# A minibinder for a Vibrionales tetratricopeptide repeat protein

The target was a tetratricopeptide repeat protein from Vibrionales, or possibly one domain of it.

Target sequence: MDLQQCWTHYLKAEQLLEQGHWPEAHYLYELVLSHLPSHLQDALMDNETKPCQFSCLVTGLRDAAVSQSEILNKMGQHQRAFDLLNQTYAQLQFVSIESFDLVQATQHVIQNQCEDLLRHMGAFCSAQRSAQWMLEFEHVQKAHHYFSTLKQYNSAMESSHTIN

Starting binder sequence: MEELFELYREFARTSDPEEAAELAALLARAYADDGDDDRYVRQARKFLELIERFEDDEEFRRR

Computed backbone of the complex, before any changes:
Amino acid sequence: MDLQQCWTHYLKAEQLLEQGHWPEAHYLYELVLSHLPSHLQDALMDNETKPCQFSCLVTGLRDAAVSQSEILNKMGQHQRAFDLLNQTYAQLQFVSIESFDLVQATQHVIQNQCEDLLRHMGAFCSAQRSAQWMLEFEHVQKAHHYFSTLKQYNSAMESSHTIN
Amino acid sequence: MEELFELYREFARTSDPEEAAELAALLARAYADDGDDDRYVRQARKFLELIERFEDDEEFRRR
Repeated sequence: MDLQQCWTHYLKAEQLLEQGHWPEAHYLYELVLSHLPSHLQDALMDNETKPCQFSCLVTGLRDAAVSQSEILNKMGQHQRAFDLLNQTYAQLQFVSIESFDLVQATQHVIQNQCEDLLRHMGAFCSAQRSAQWMLEFEHVQKAHHYFSTLKQYNSAMESSHTIN
Repeated sequence: MEELFELYREFARTSDPEEAAELAALLARAYADDGDDDRYVRQARKFLELIERFEDDEEFRRR
């Protein structure tokens, strides 16, 4: 599935979900989420990718993951819903540590989406009123803190560099 | 990608950065040996580099 087909399916899935046709939306979101991560990675490696294009991929990936997670929760598949949010979070954080100029140019978008994913995971885990789910969220919070620390460290190192 | 998510998941469960660095090193070698996509190898190696440099920098860690 090429990128244009991914966007077509994404837009159709949004329309279907708004109309209450969640089984059909679920199917289309599954196709989008199966292919969009690879397109994000390809765009990162493409010297012609513009920041606005990359930001659209990041935001679209987060939007699809959040919508699919909500459908999965309605189906009672809570672990799958949480893992989808968590997997998407991880995908974006591993992109965020890359040294490409494109990443630096879009870092604020990437971090905004990561923080939004964190909020969704936190809201779900808190709503369960379960020590087990709060432990799951605590693991993600620790990962978030560590990624933030590594990026601050990496940023300090790069801001002092202008030499080999 | 599934291997990188497994690295992240084990990293999220551990509180020991040295264990995370060992996992990242194993994953980077596994990607390289299989001839997997360079992008995931690059991300695993960058993660390892940051962890190792952060752990070696005593002055920054004290802050």

All structures and binding effects here were computed, and experiments would be needed to confirm them.

## Binder helices 1, 3 and 4

Trial 1 mutated the binder's glutamine 43 to leucine, phenylalanine 54 to leucine and phenylalanine 60 to arginine. The variant was predicted to engage the target less strongly than the incumbent, the best design so far and at this point the starting one. Gln43 had hydrogen-bonded to the target's Gln41 and Glu98, which a leucine side chain cannot do, and both phenylalanines had rested on the target's Tyr153. The variant could not be placed reliably, and no single mutation could be blamed.

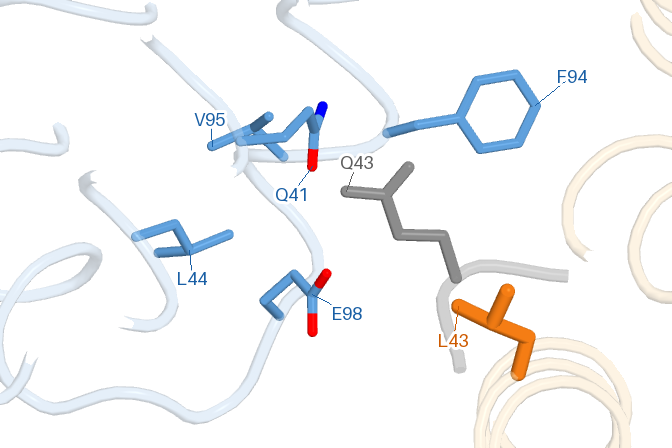
Glutamine 43 to leucine, overlaid on the earlier pose near the target's Gln41, Phe94 and Glu98, with the old side chain gray, the new one orange and target residues blue. Throughout, dashed lines are the polar contacts of just the one model drawn; the text counts only contacts that most of the models share.

Trial 2 changed alanine 12 to glycine, and predicted binding appeared diminished. Ala12, in helix 1, had touched the target's His139, while the variant's position was uncertain. Glycine removes a methyl group and tends to loosen helices, either of which may have mattered in this sequence.

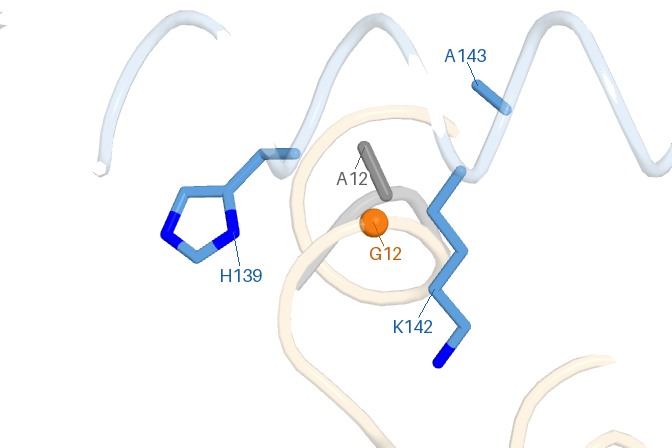
Alanine 12 to glycine beside the target's His139, Lys142 and Ala143.

Trial 3, tyrosine 8 to serine, was a probable large impairment. Tyr8 had hydrogen-bonded to the target's Asn86 and set its ring among Tyr89, Ala90, Phe94, Ala143 and Phe147. No dependable pose emerged with serine, which was presumably too short either to fill this largely hydrophobic pocket or to reach Asn86.

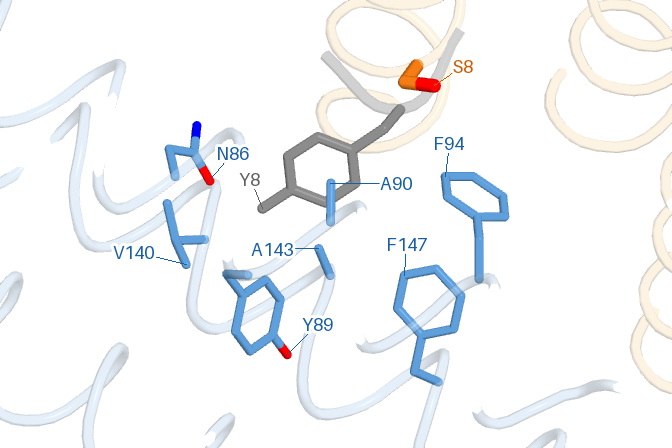
Tyrosine 8 to serine, overlaid on the earlier pose among the target's Asn86, Tyr89, Phe94 and Phe147.

## Around the target's Asn86, Ile97 and Tyr146

Trial 4 combined phenylalanine 5 to tyrosine, proline 17 to phenylalanine and lysine 46 to arginine. This variant was predicted to bind more strongly and became the incumbent. Tyr5 kept the packing against the target's Asn86 and Gln87, gave up Ala90 and added a hydrogen bond to Asn86. Phe17 offered the target's Tyr146 a broader surface than proline had, and Arg46 traded a hydrogen bond to the target's Ser99 for one to the Ile97 backbone. Any of these could have helped.

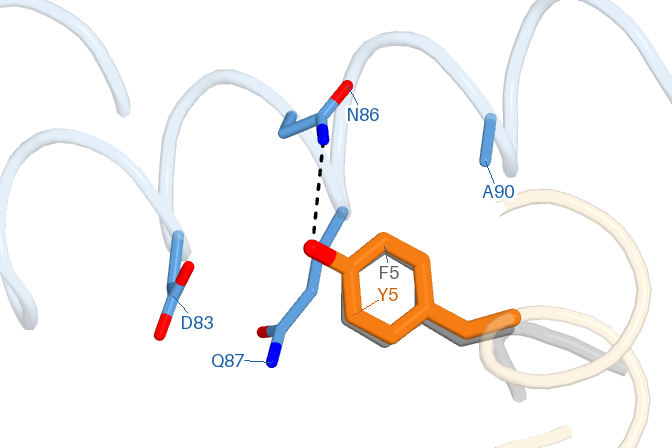
Phenylalanine 5 to tyrosine near the target's Asp83, Asn86, Gln87 and Ala90.

Trial 5 changed tyrosine 8 to histidine, arginine 39 to aspartate and glutamine 43 to alanine. Computed binding appeared greatly diminished, and the binder's placement was unresolved. Histidine offered a smaller, more polar ring to the pocket Tyr8 had filled, aspartate reversed the charge that had paired with the target's Asp42, and alanine removed Gln43's hydrogen-bonding amide. Each was a plausible cause.

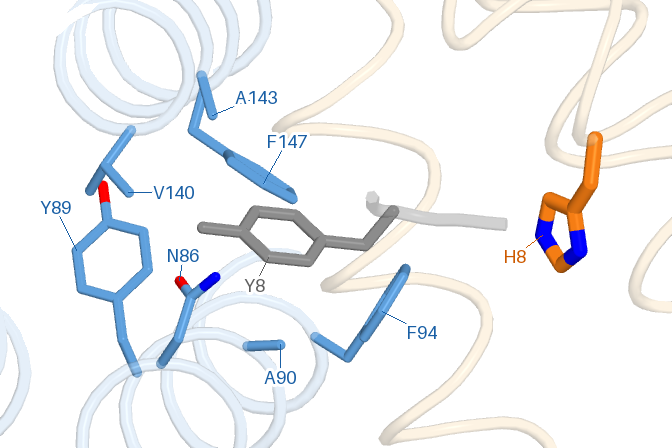
Tyrosine 8 to histidine, overlaid on the earlier pose near the target's Asn86, Tyr89, Phe94 and Phe147.

Trial 6, phenylalanine 11 to tryptophan with arginine 46 to glutamate, was a probable impairment. Trp11 extended the contact with the target's Tyr146 to Ala143 and Phe147. Glu46, however, lost arginine's hold on the target's Ile97 and brought a negative charge close to Glu98, against which the binder's Arg42 and Gln43 stopped packing. Repulsion was a likely explanation, though tryptophan's own effect remained unknown.

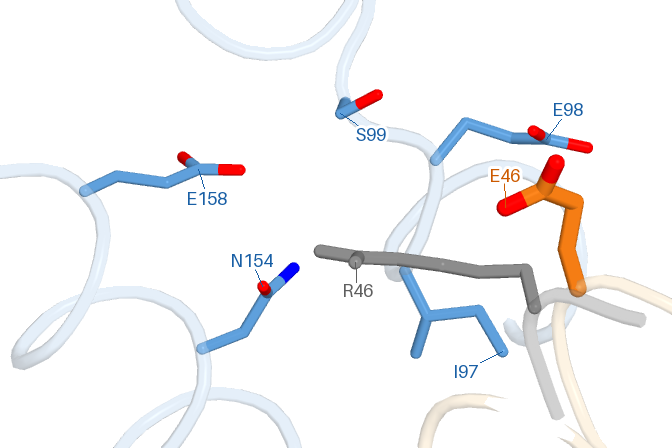
Arginine 46 to glutamate near the target's Ile97, Glu98 and Ser99.

Trial 7 mutated leucine 4 to glutamate and tyrosine 8 to proline. The variant was expected to bind far less strongly than the incumbent and had no trustworthy pose. Glutamate put a charge where leucine had covered the target's Phe94, while proline removed the pocket-filling ring and may also have distorted helix 1.

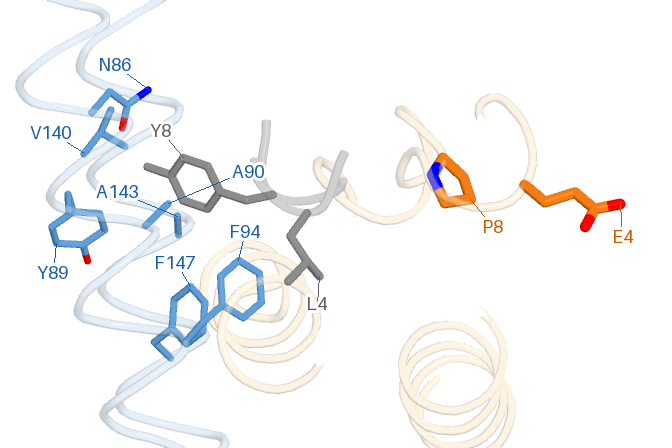
Tyrosine 8 to proline and leucine 4 to glutamate, overlaid on the earlier pose near the target's Asn86, Ala90 and Phe94.

Trial 8 brought together alanine 12 to leucine, arginine 46 to methionine and phenylalanine 54 to tyrosine. Predicted binding appeared sharply diminished. Leucine added bulk beside the target's His139, methionine could not replace arginine's hydrogen bond to the Ile97 backbone, and tyrosine added a hydroxyl to a ring that had met the target's Thr149 and Leu150. Without a reliable complex, these remained only possible causes.

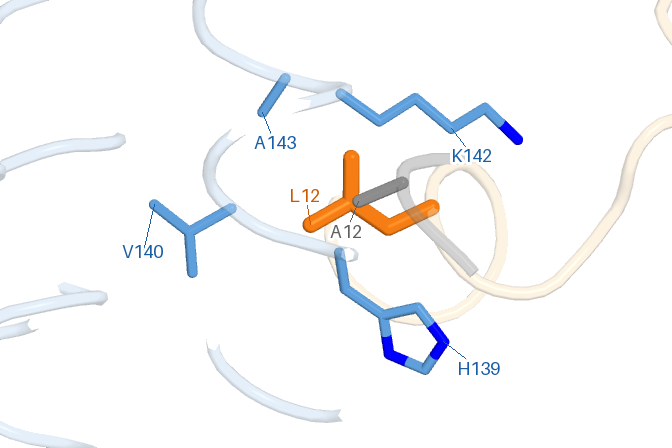
Alanine 12 to leucine beside the target's His139, Val140, Lys142 and Ala143.

## The binder's first loop and the flanking helices

Trial 9, threonine 14 to alanine, was a probable improvement and was carried forward in the new incumbent. Thr14, in the loop after helix 1, had made no lasting contact with the target. Ala14 formed a backbone hydrogen bond to the target's Lys142, and the binder's Ala20 came to rest on Tyr146, while Ser15 left it. Because the new bond used the backbone, the smaller side chain may have acted by letting the loop settle differently.

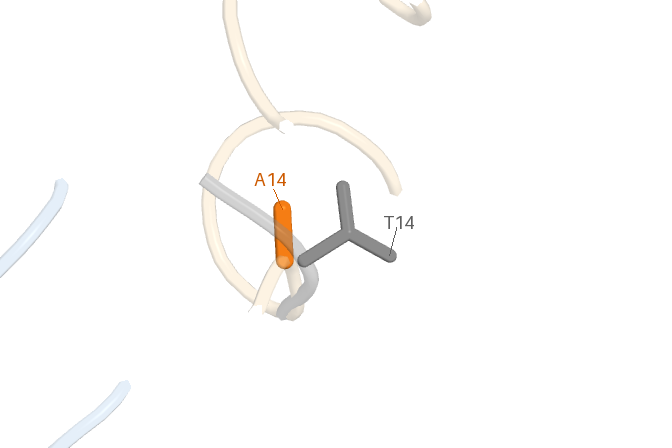
Threonine 14 to alanine, with no target residue near enough to be drawn.

Trial 10 changed phenylalanine 11 to tyrosine, alanine 20 to threonine and arginine 42 to alanine. The variant was predicted to engage the target much less strongly, with no well-defined pose. Phe11 and Ala20 had both lain against the target's Tyr146, and their replacements were larger and more polar. Alanine also removed Arg42's salt bridge to the target's Glu98 and its contact with Phe100.

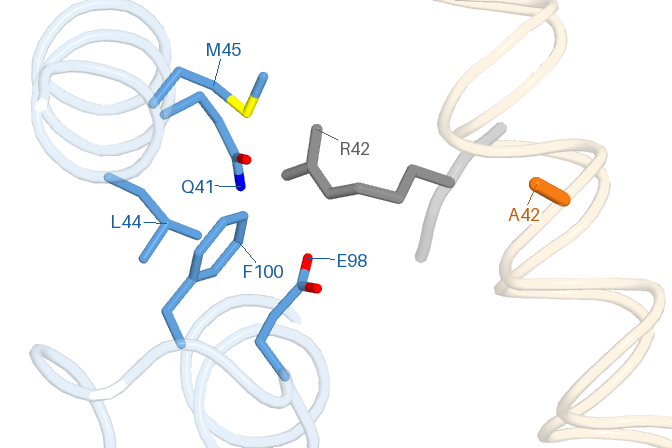
Arginine 42 to alanine, overlaid on the earlier pose near the target's Met45, Glu98 and Phe100.

Trial 11 mutated leucine 4 to lysine, tyrosine 5 back to phenylalanine and arginine 42 to serine. Computed binding appeared greatly diminished, and the docking was uncertain. The mutations put a charge by the target's Phe94, removed the hydroxyl bonded to Asn86 and again took away Glu98's salt-bridge partner. The starting design had docked with Phe5, so that reversion alone seemed an unlikely explanation.

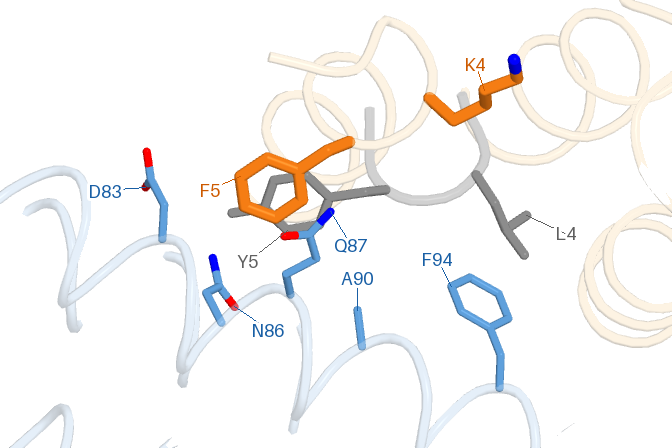
Tyrosine 5 to phenylalanine and leucine 4 to lysine near the target's Asn86, Gln87, Ala90 and Phe94.

## Around the target's Gln41, His139 and Tyr153

Trial 12, arginine 39 to asparagine, was a probable impairment. Arg39, in helix 3, had formed a salt bridge with the target's Asp42 and a hydrogen bond to the Ser38 backbone. The shorter, neutral asparagine kept only the packing against the target's Gln41, suggesting that this site rewarded reach and positive charge.

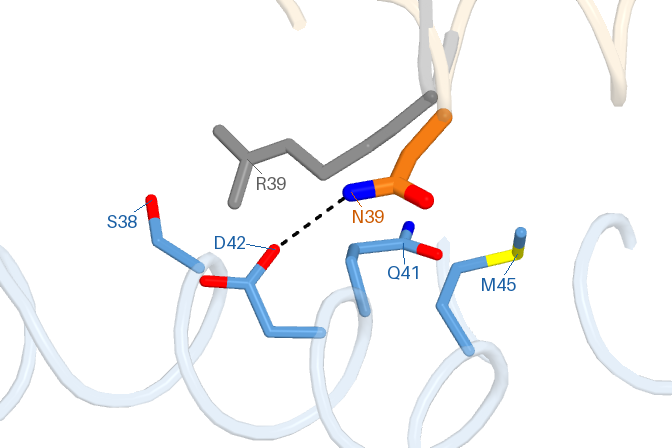
Arginine 39 to asparagine near the target's Ser38, Gln41 and Asp42.

Trial 13 changed glutamine 43 to glutamate, and the variant was predicted to bind far less strongly than the incumbent. Gln43 had hydrogen-bonded to the target's Gln41 and Glu98, whereas Glu43 held no stable contact. The binder shifted, with its Phe11 and Leu27 meeting the target's Phe94 as its Leu4 moved off. The two side chains are nearly the same shape, so the likely cause was replacing a hydrogen-bond donor with a negative charge facing Glu98.

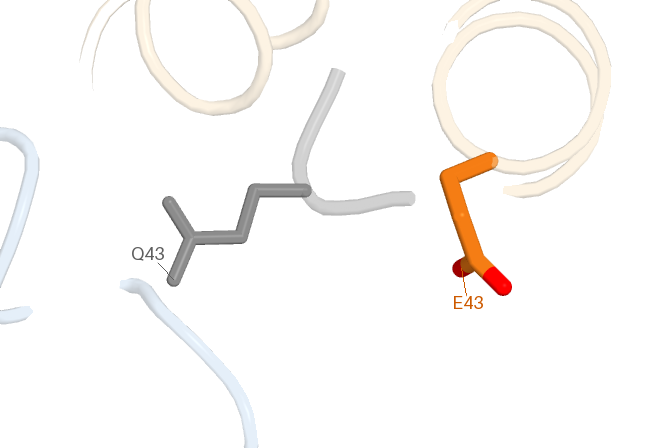
Glutamine 43 to glutamate, with the old binder overlaid on the new pose and no target residue near enough to be drawn.

Trial 14 changed alanine 12 to phenylalanine, and predicted binding appeared diminished. In place of alanine's contact with the target's His139, the ring reached Lys142, Ala143, Tyr146 and Phe147. Meanwhile the binder's Ala20 left Tyr146, and its Arg53 lost a hydrogen bond to the target's Asn154, although other contacts formed. The extra bulk may have disturbed the surrounding fit more than it added.

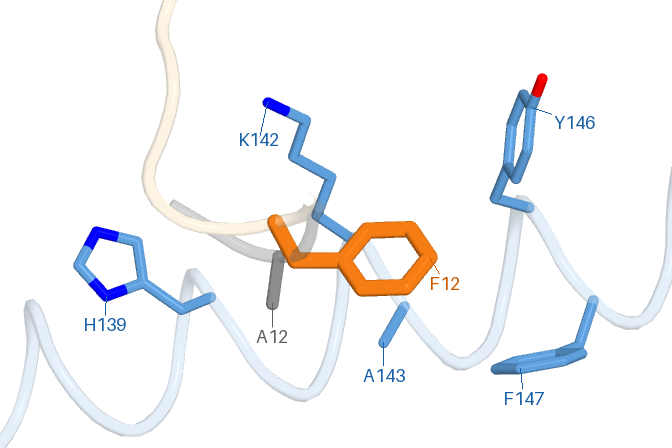
Alanine 12 to phenylalanine among the target's His139, Lys142, Ala143, Tyr146 and Phe147.

Trial 15, tyrosine 40 to serine with aspartate 57 to tryptophan, was a probable large impairment. Ser40 lost tyrosine's contact with the target's Gln41, and the binder's neighboring Arg39 lost its bond to the Ser38 backbone. Trp57 lay against the target's Tyr153, as aspartate had. The visible losses pointed toward position 40, but the mutations were not tested separately.

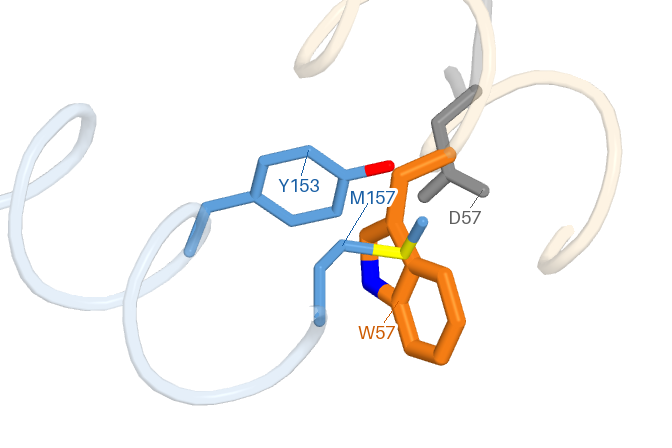
Aspartate 57 to tryptophan near the target's Tyr153 and Met157.

Trial 16 combined tyrosine 8 to glutamate, serine 15 to arginine and arginine 42 to tyrosine. The variant was expected to engage the target far less strongly and could not be positioned with confidence. Glutamate was ill suited to the hydrophobic pocket Tyr8 had occupied. Arginine added positive charge where Ser15 had only grazed the target's Lys142, and Tyr42 could not form a salt bridge with the target's Glu98.

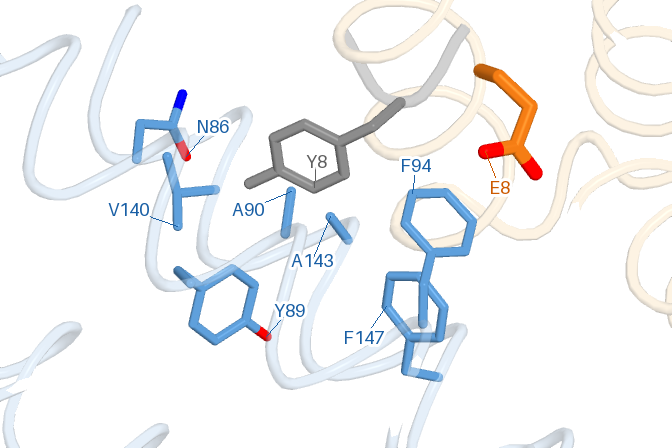
Tyrosine 8 to glutamate, overlaid on the earlier pose among the target's Asn86, Tyr89, Phe94 and Phe147.

Trial 17 mutated glutamine 43 to valine, arginine 46 to aspartate and leucine 50 to isoleucine. Modelled binding appeared greatly diminished, again without a settled pose. Valine lacked Gln43's amide, aspartate introduced an acid near the target's Glu98, and isoleucine reshaped a side chain that had touched the target's Ile97 and Asn154. Valine and isoleucine also suit helices less well than the residues they replaced.

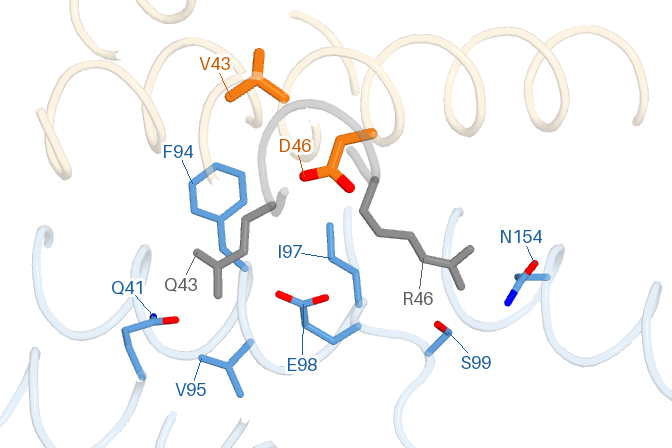
Glutamine 43 to valine and arginine 46 to aspartate, overlaid on the earlier pose near the target's Gln41, Ile97 and Glu98.

Trial 18, alanine 12 to glycine with phenylalanine 54 to leucine, was a probable improvement and became the incumbent. Gly12 only brushed the target's His139 and nearby residues, and Leu54 kept the contact with the target's Tyr153 while giving up Thr149 and Leu150. The binder's Asp16 gained a backbone hydrogen bond to the target's Tyr146, perhaps because the loop could sit closer. Each mutation had featured in an earlier loss, glycine on its own, so the pairing or the intervening changes probably mattered. The contacts did not settle which.

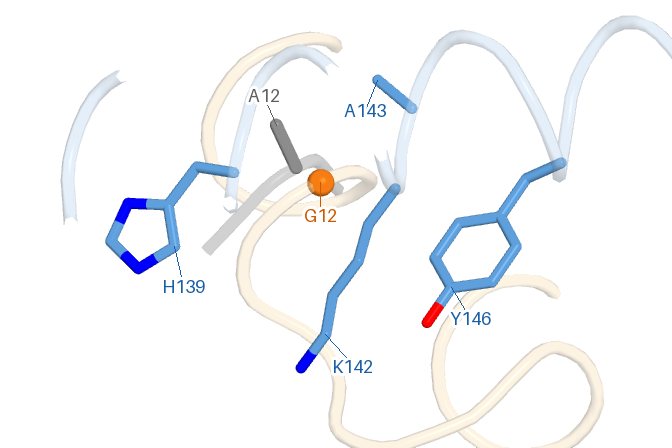
Alanine 12 to glycine beside the target's His139, Lys142, Ala143 and Tyr146.

Trial 19 tried arginine 39 to asparagine in this new background. The variant was predicted to bind far less strongly than the incumbent. Here Arg39 had hydrogen-bonded to both the side chain and the backbone of the target's Ser38, besides pairing with Asp42, and Asn39 again kept only Gln41. The binder's Asp16 also lost its bond to Tyr146, though Ala14 regained one to Lys142. Arginine's fuller engagement may explain why the loss exceeded that in trial 12.

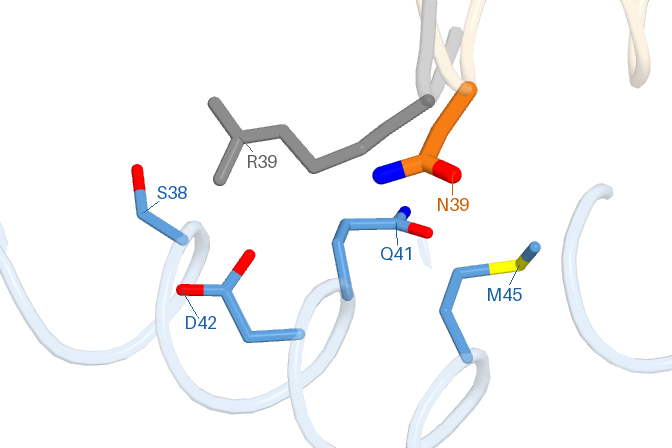
Arginine 39 to asparagine beside the target's Ser38, Gln41, Asp42 and Met45.

## The whole interface

The best design was that of trial 18, with Tyr5, Gly12, Ala14, Phe17, Arg46 and Leu54 in place of the starting residues. It had a confidently modelled interface and was predicted to bind far better than the starting design.

Final binder sequence: MEELYELYREFGRASDFEEAAELAALLARAYADDGDDDRYVRQARRFLELIERLEDDEEFRRR

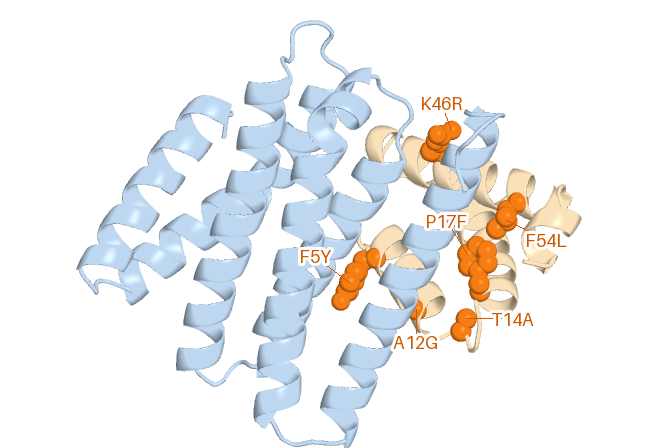
The final complex, with the target pale blue, the binder pale orange and the side chains that differ from the start as orange spheres.

The predictions favored keeping three binder residues above all, each supported by single mutations. Tyr8 filled the pocket around the target's Tyr89, Phe94 and Phe147 while bonding to Asn86. Gln43 supplied a neutral amide between the target's Gln41 and Glu98. Arg39 gave the target's Ser38 and Asp42 a long, positive partner.

With less direct evidence, they favored arginines at binder positions 42 and 46 near the target's Glu98, and tyrosines at 5 and 40 against its Asn86 and Gln41. The binder's Leu4, Phe11, Phe17, Phe47 and Leu50 provided hydrophobic cover across the target's Phe94, Ile97, Tyr146, Phe147 and Leu150, although Phe47 was never varied. Small residues at binder positions 12 and 14 accompanied backbone hydrogen bonds from the loop to the target's Tyr146, with glycine at 12 favored only in the later design, alongside Leu54.

The predictions argued against acidic side chains near the target's Glu98, against replacing Tyr8 with smaller or charged residues, against a short, neutral side chain at position 39, and against bulk at position 12, even where it added contacts.